Antibody Fv designs against a Bacteroidales DUF4325 domain-containing protein

The starting design is an antibody Fv whose two chains sit across helices and adjoining loops of the target, a DUF4325 domain-containing protein from Bacteroidales. All structures and binding changes here come from computer predictions, not from experiments.

Target sequence: MVEFKFSQFGTNFGSSDMGAKIRQQLRPLLDNDEKVVLDFTGVNVVTNSFADECIAKLLLEMPLDDLKKHTTFRGLNPLAERSVLVALQRRYKVIRKQVKI

Starting design: VH: EVQLQESGPSLVKPSQTLSLTCSVTGDSITKGYRSWIRKFPGNKLEYMGYIFGEDDPYYHPSLKSRISITRDTSKNQYYLQLNSVTTEDTATYYCARNRPYYWGQGTSVTVSS VL: DIVLTQSPATLSVTPGDSVSLSCRASQSVVESLHWYQQKSHESPRLLIKYAKTLASGIPSRFSGSGSGTDFTLSINSVETEDFGMYFCQQGLVRPTTFGGGTKLEIK

Predicted complex (target, then binder):
Amino acid sequence: MVEFKFSQFGTNFGSSDMGAKIRQQLRPLLDNDEKVVLDFTGVNVVTNSFADECIAKLLLEMPLDDLKKHTTFRGLNPLAERSVLVALQRRYKVIRKQVKI
Amino acid sequence: EVQLQESGPSLVKPSQTLSLTCSVTGDSITKGYRSWIRKFPGNKLEYMGYIFGEDDPYYHPSLKSRISITRDTSKNQYYLQLNSVTTEDTATYYCARNRPYYWGQGTSVTVSS
Amino acid sequence: DIVLTQSPATLSVTPGDSVSLSCRASQSVVESLHWYQQKSHESPRLLIKYAKTLASGIPSRFSGSGSGTDFTLSINSVETEDFGMYFCQQGLVRPTTFGGGTKLEIK
């Protein structure tokens, strides 16, 4: 199990560019069948656009159950948690329409 | 180095249960996907199902009524059981790891009277 | 189930030729499309992950392209060890499915 500390990149996450860069670091771990703790301890802000680009876009590469088996969240404040959940739900709904899950 | 090795009978009679073993070295079967895949005559591949840690197994819908994938962590082995086989189950059977990515060499199984 | 259709079924070439193998999906798999090589009496070997990413230890003469429904595996300057079967696999939608394969053989 690997800990991935978001605080190493800052405390406020609002940019899609940062989201995409961090997703590129997560992807090899998840793809190598690693279980990753997504640690948001010390993170103040997670916007919807960051949550979508960093986390929810992983659903374009793998099934939701696959993502759930390989990720565990830690230290999300309530607003950040809502951003992540909304992003995942939105992407999942779009995928269900496009590929008839 | 991770290695997967299939073993079991090469001939099974119709209506019997096919039982295969995947022996794994260099890796713990308690981590990641552990799956079974088969290749029919004519090179058609079918993903049969997987186990992942303590989660309930996943089975291909067409096999769900007659397939079982189990494990023995003390032997670092996992198993395929396919009940009520017919000649249409004649195939090469592979165990695999990940999505699946990493495959064993395969074992040929013929279902015949 | 997502159907993956590979073409051609057989491709006969001389070492040194460059080739492209096609895989088409019945519906979008975005970039969740992987390529494998299987030589006679060997395990399948992962070549390309997620349409374009070379797997560890794979020579750079192999490359992948495409997204959505149309995908290509390219081999620049085929070597004698490259002859064998090539198949694609989608990992976006359960059950995961495979293409029917392309046999690369010596002319």

H: and L: mark the binder's heavy and light chains, numbered sequentially rather than by an antibody scheme. Residues without a prefix belong to the target.

CDR-H3 lies against Leu30, Asp31 and Asp33, and its H:Arg99 forms a salt bridge with Asp66. H:Tyr33 and H:Phe52 rest on Lys69 and His70. The light chain covers Leu60, Glu61, Pro63 and Val99, and adds salt bridges from L:Lys49 to Asp31 and from L:Arg94 to Asp65. Each mutant is made from, and compared with, the working design, meaning the best so far.

1. H:Phe52Pro + H:Asn98Asp + H:Tyr101His. H:Phe52 in CDR-H2 lies against Lys69 and His70, while the two CDR-H3 residues hydrogen-bond to Asp31. The mutant ranks far worse, and the model cannot place it reliably. Losing an aromatic contact and putting a negative charge near Asp31 and Asp33 are both plausible causes.

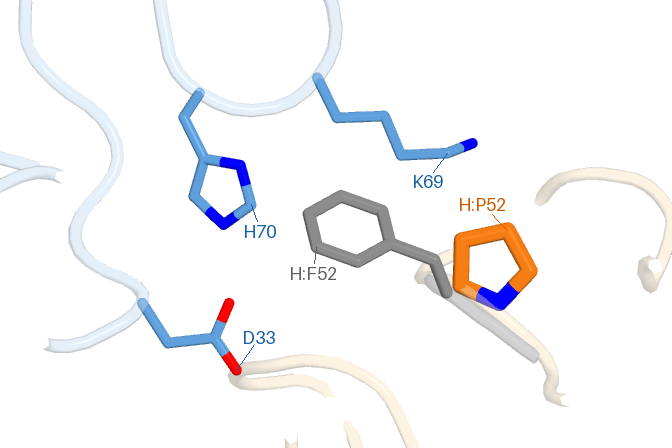
H:Phe52Pro overlaid on the earlier pose near Asp33, Lys69 and His70, with the old side chain gray, the new one orange and target residues blue. Each close-up shows one of several predicted models, with close polar atoms joined by dashes; the text counts only contacts that most of the models share.

2. H:Asp55Glu + L:Glu31Arg + L:Leu92Met. H:Asp55 in CDR-H2 pairs with Lys69, L:Glu31 in CDR-L1 grazes Leu60, and L:Leu92 in CDR-L3 contacts Leu60 and Glu61. The combination is expected to enhance affinity greatly and becomes the working design. L:Arg31 forms a salt bridge with Glu61 and a backbone hydrogen bond with Leu60, L:Met92 reaches Pro63 and Val99, and H:Glu55 keeps the Lys69 pairing. Reversing a negative charge beside Glu61 probably helps, though no swap is tested alone.

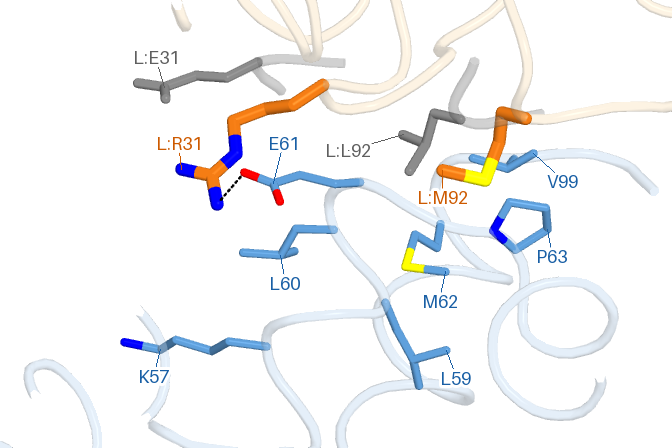
L:Leu92Met and L:Glu31Arg with Leu60, Glu61, Pro63 and Val99.

3. H:Gly32Gln + H:Arg97Leu. H:Gly32 in CDR-H1 only brushes Asp33, and H:Arg97 in CDR-H3 hydrogen-bonds to the Asn32 backbone. This mutant is predicted to bind more weakly. H:Gln32 settles against Asp33, but H:Leu97 makes no lasting contact. Leucine offers neither a hydrogen bond nor a positive charge to this acidic loop, which may explain the loss.

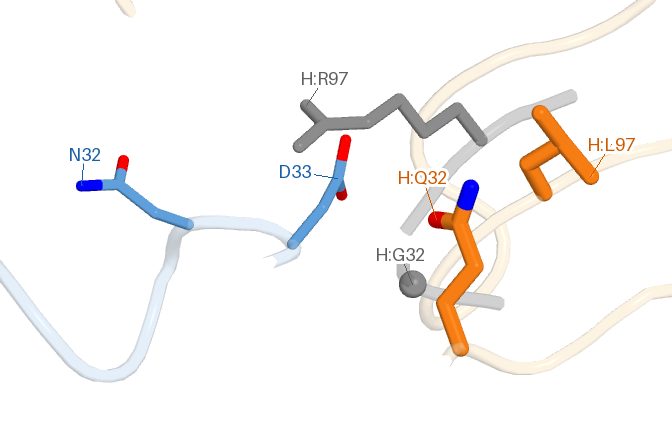
H:Gly32Gln and H:Arg97Leu beside Asn32 and Asp33.

4. H:Tyr50Asp + H:Arg97Lys. H:Tyr50 in CDR-H2 now has only marginal contact with Lys69, and H:Arg97 bonds to the Asn32 backbone. By the model, the mutant is less likely to bind. H:Asp50 has no steady partner, while H:Lys97 gains a salt bridge to Asp33. The contacts leave the decline unexplained.

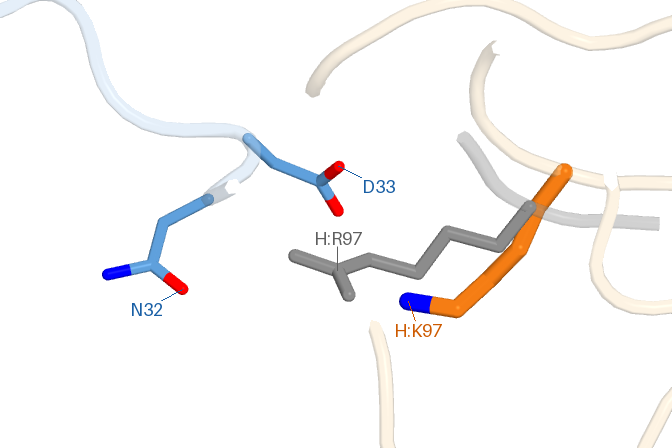
H:Arg97Lys beside Asn32 and Asp33.

5. L:Val30His + L:Thr53Phe. L:Val30 in CDR-L1 touches Leu60, and L:Thr53 in CDR-L2 has no regular contact. Predicted affinity is essentially unchanged, so neither swap is kept. L:His30 extends to Ile95 and hydrogen-bonds to Gln98, and L:Phe53 meets Arg27. L:Gln27 lets go of Lys100, perhaps offsetting these gains.

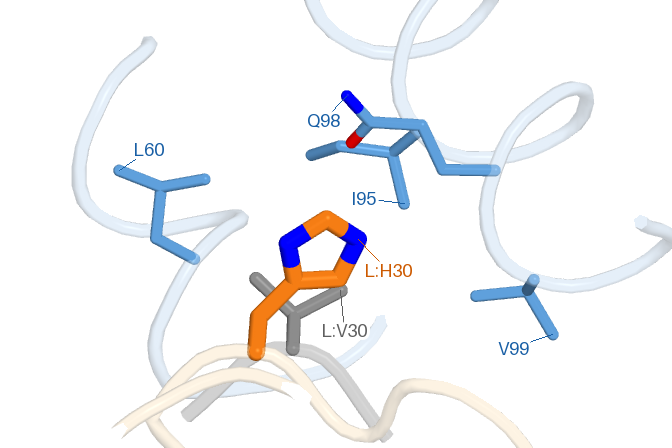
L:Val30His with Leu60, Ile95, Gln98 and Val99.

6. H:Arg99Ser + L:Val30Trp. H:Arg99 pairs with Asp66, and L:Val30 rests on Leu60. A large reduction in affinity is expected. L:Trp30 spreads over Leu60, Ile95, Gln98 and Val99, but H:Ser99 loses touch with the target, and H:Tyr33 and H:Phe52 slip off His70. The lost salt bridge is the likelier cause, since serine is short and uncharged.

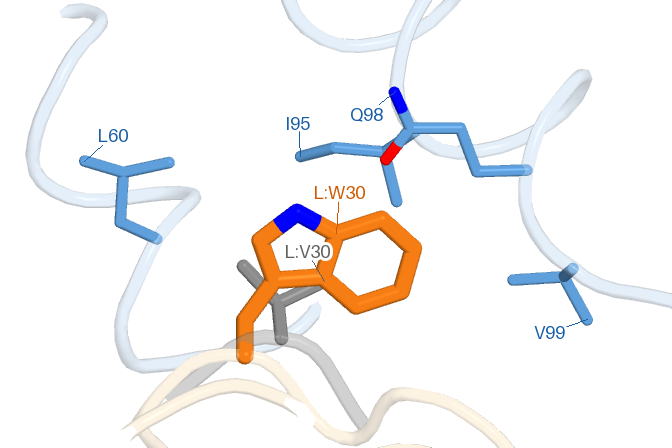
L:Val30Trp with Leu60, Ile95, Gln98 and Val99.

7. H:Arg99Asn + L:Ser32Asn. The arginine pairs with Asp66, and the CDR-L1 serine hydrogen-bonds to the Glu61 backbone. The result ranks much worse. L:Asn32 preserves its hydrogen bond, whereas H:Asn99 finds no stable partner and H:Phe52 leaves His70. This again points to the missing positive charge at H:99.

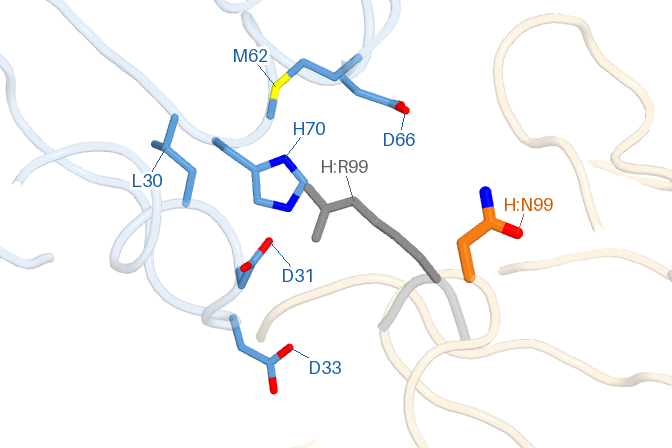
H:Arg99Asn among Leu30, Asp31, Asp66 and His70.

8. H:Lys31Tyr + H:Tyr33Glu. In CDR-H1, H:Lys31 forms a salt bridge with Glu34, while H:Tyr33 hydrogen-bonds to Asp33 and Asp66 and lies against Lys69 and His70. The model finds this mutant far less likely to bind and gives it no dependable placement. Glutamate at H:33 removes a well-connected ring and would face acidic residues, making it the main suspect.

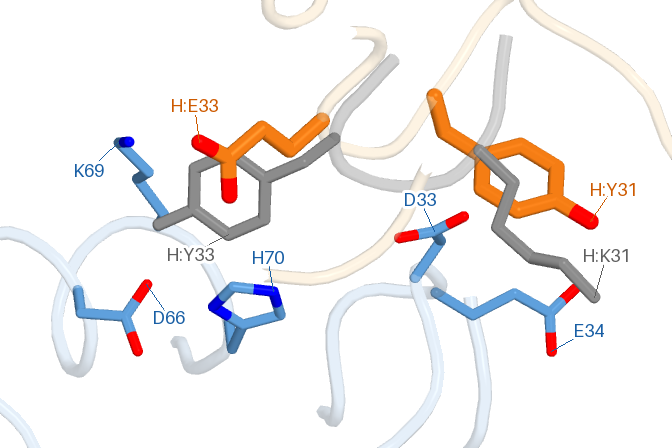
H:Tyr33Glu and H:Lys31Tyr with Asp33, Glu34, Asp66, Lys69 and His70.

9. H:Gly32Asn + H:Arg99Tyr. The glycine skims Asp33, and the arginine pairs with Asp66. Predicted binding is much weaker, with no trustworthy pose. Tyrosine has length but no charge, so it probably cannot stand in for arginine. Replacing the glycine may also strain CDR-H1.

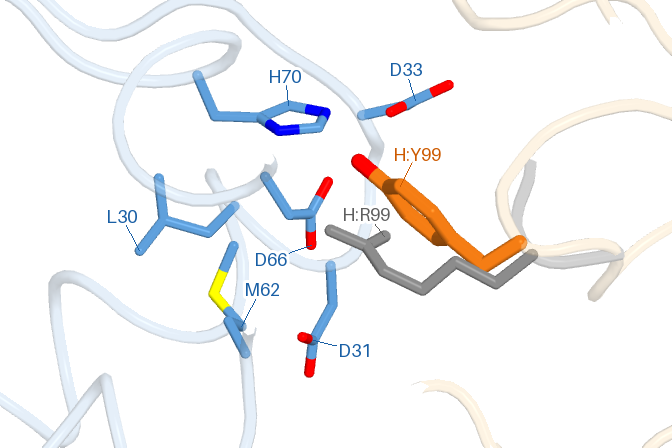
H:Arg99Tyr overlaid on the earlier pose near Asp31, Asp66 and His70.

10. H:Gly32Asp + L:Val30Ser. H:Gly32 sits at the edge of Asp33, and L:Val30 contacts Leu60. These swaps are expected to reduce affinity sharply. The binder shifts: H:Asp32 pairs with Lys69, L:Ser30 moves to Glu61, and H:Tyr33 loses Asp66 and Lys69. Repulsion from Asp33 and the loss of a hydrophobic contact could each drive the movement.

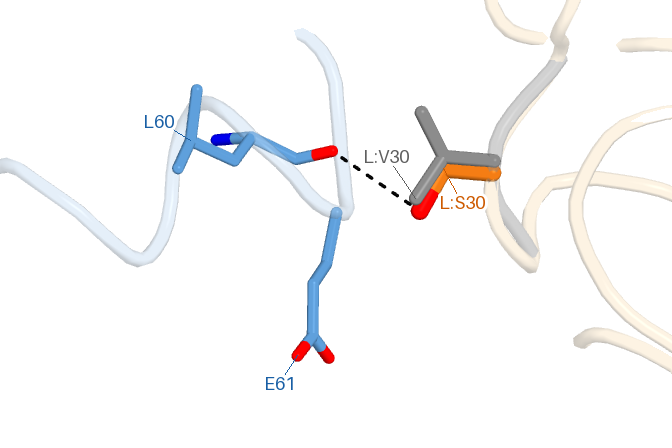
L:Val30Ser near Leu60 and Glu61, with the old binder overlaid on the new pose.

11. H:Lys31Phe + L:Val30Leu. The lysine pairs with Glu34, and the valine touches only Leu60. This mutant is predicted to bind more tightly and becomes the working design. H:Phe31 lies across Asp33, Glu34, Lys35 and His70, while L:Leu30 reaches Leu60, Ile95, Gln98 and Val99. Broader packing seems to outweigh the lost salt bridge, though the share of each swap is unknown.

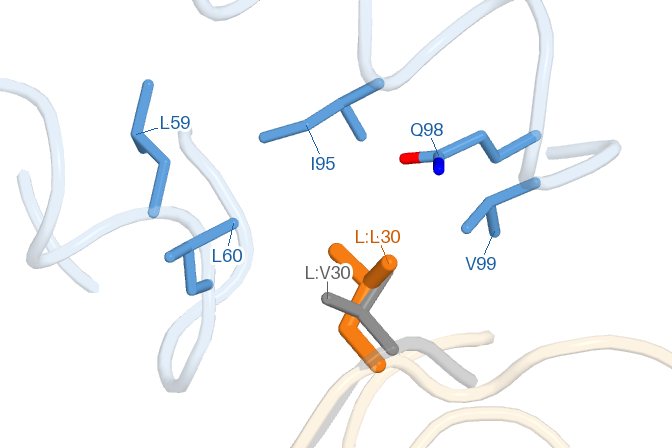
L:Val30Leu with Leu60, Ile95, Gln98 and Val99.

12. H:Arg99Asn + L:Ser32Glu. H:Arg99 now forms salt bridges with both Asp31 and Asp66 and hydrogen-bonds to His70 and the Leu30 backbone. L:Ser32 bonds to the Glu61 backbone. The pair ranks far worse, and its position on the target is uncertain. Asparagine cannot supply those salt bridges, and a glutamate beside Glu61 probably adds repulsion.

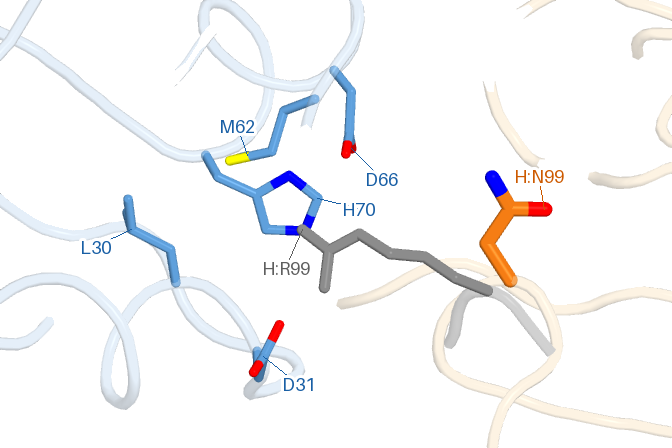
H:Arg99Asn overlaid on the earlier pose near Leu30, Asp31, Asp66 and His70.

13. H:Arg99His + L:Leu30Gln + L:Tyr50Gln. H:Arg99 bridges Asp31 and Asp66, L:Leu30 covers the patch around Leu60, and L:Tyr50 in CDR-L2 hydrogen-bonds to Arg27 and Asp31 and touches Glu61. Binding is far less likely by the model, which settles on no clear pose. Histidine is short and mostly neutral, and the glutamines give up hydrophobic and aromatic surface, so all three may contribute.

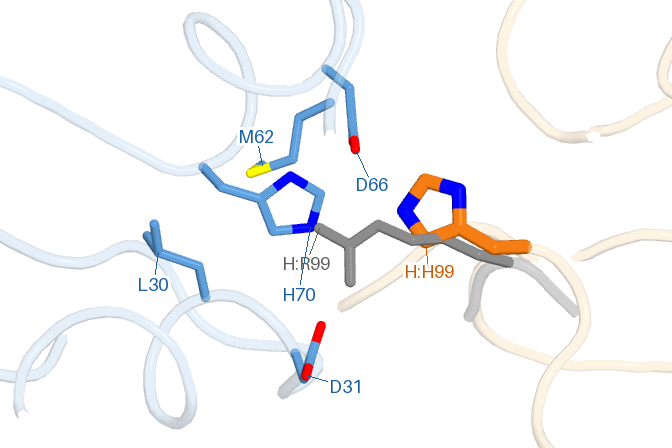
H:Arg99His overlaid on the earlier pose near Leu30, Asp31, Asp66 and His70.

14. H:Glu55Asp + H:Arg99Lys. H:Glu55 pairs with Lys69, and H:Arg99 contacts Leu30, Asp31, Asp66 and His70. The mutant ranks about level with the working design, which is retained. H:Asp55 still pairs with Lys69. H:Lys99 keeps Asp66 and the Leu30 backbone but not Asp31 or His70, suggesting that a long, positive side chain reaching Asp66 is what matters most here.

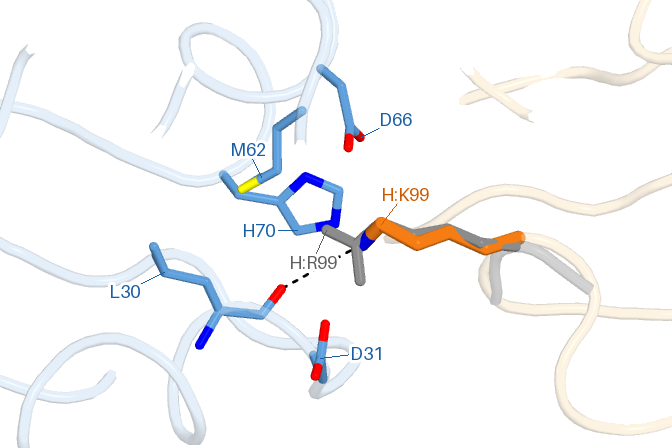
H:Arg99Lys among Leu30, Asp31, Asp66 and His70.

15. H:Arg34Ile + H:Tyr101Trp + L:Leu30Gly. H:Arg34 in CDR-H1 forms a salt bridge with Asp33, H:Tyr101 grazes Asp31, and L:Leu30 fills the Leu60 patch. Affinity is expected to fall steeply, and no reliable complex emerges. Removing a charge pair and vacating the hydrophobic patch are likely costs, while the tryptophan's effect cannot be separated.

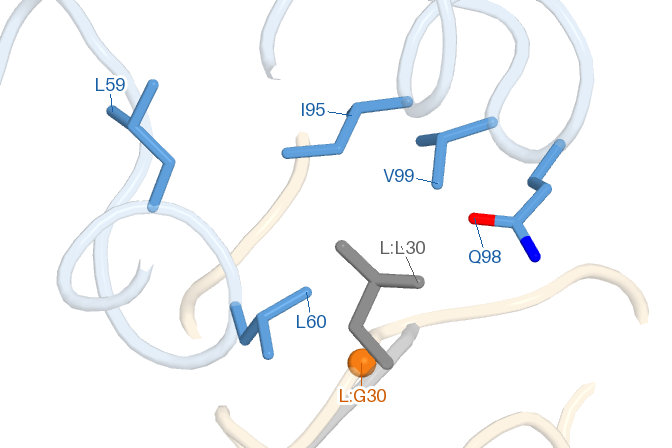
L:Leu30Gly overlaid on the earlier pose near Leu60, Ile95, Gln98 and Val99.

16. H:Phe31Thr + H:Phe52Gln. H:Phe31 spans Asp33 to Lys35 and His70, and H:Phe52 rests on Lys69 and His70. The model predicts much weaker binding. H:Thr31 scarcely reaches Asp33, and H:Gln52 hydrogen-bonds to Lys69 but leaves His70. H:Tyr33 and H:Arg34 also lose contacts, so the two rings may support their neighbors as well as cover the target.

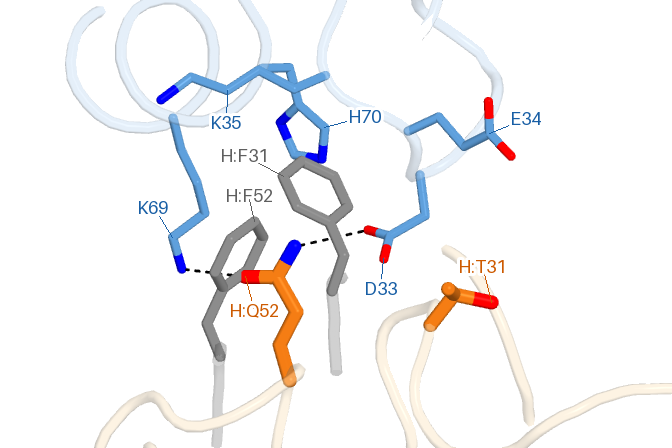
H:Phe31Thr and H:Phe52Gln with Asp33, Glu34, Lys35, Lys69 and His70.

The best design overall is mutant 11, which carries H:Lys31Phe + H:Asp55Glu + L:Val30Leu + L:Glu31Arg + L:Leu92Met. It ranks far better than the starting design, and its interface is predicted with confidence.

Final design: VH: EVQLQESGPSLVKPSQTLSLTCSVTGDSITFGYRSWIRKFPGNKLEYMGYIFGEEDPYYHPSLKSRISITRDTSKNQYYLQLNSVTTEDTATYYCARNRPYYWGQGTSVTVSS VL: DIVLTQSPATLSVTPGDSVSLSCRASQSVLRSLHWYQQKSHESPRLLIKYAKTLASGIPSRFSGSGSGTDFTLSINSVETEDFGMYFCQQGMVRPTTFGGGTKLEIK

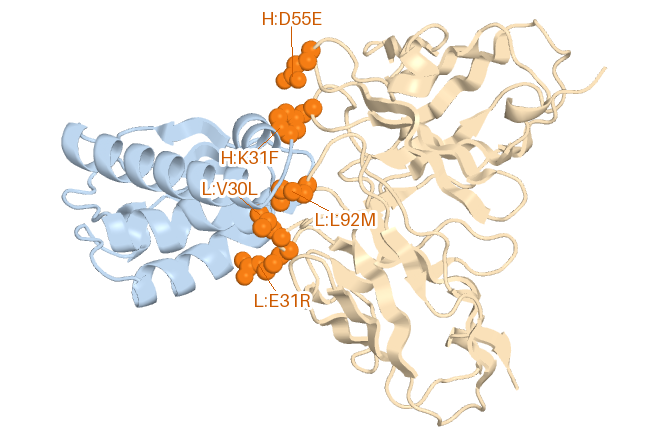
The whole final complex, with the target pale blue, the binder pale orange and side chains that differ from the start as orange spheres.

The predictions favor a binder that meets this acidic surface with positive charge. The clearest case is H:99, facing Asp66, where arginine or lysine serves and every mutant with serine, asparagine, tyrosine or histidine ranks far worse. Arginines at H:34 and H:97 pair with Asp33, and L:Lys49 and L:Tyr50 hold Asp31. Lys69 takes the opposite charge, from either glutamate or aspartate at H:55.

For packing, the predictions favor aromatic rings at H:31, H:33 and H:52 around Lys69 and His70, and leucine at L:30 on the patch formed by Leu60, Ile95, Gln98 and Val99. Arginine at L:31 and methionine at L:92 suit the stretch from Leu60 to Pro63. Because swaps always come in groups, these preferences are inferences. The changes to avoid appear to be new acidic side chains near Asp31, Asp33, Glu61 or Asp66, replacement of H:Gly32, and small or polar residues in place of the heavy-chain rings or L:Leu30.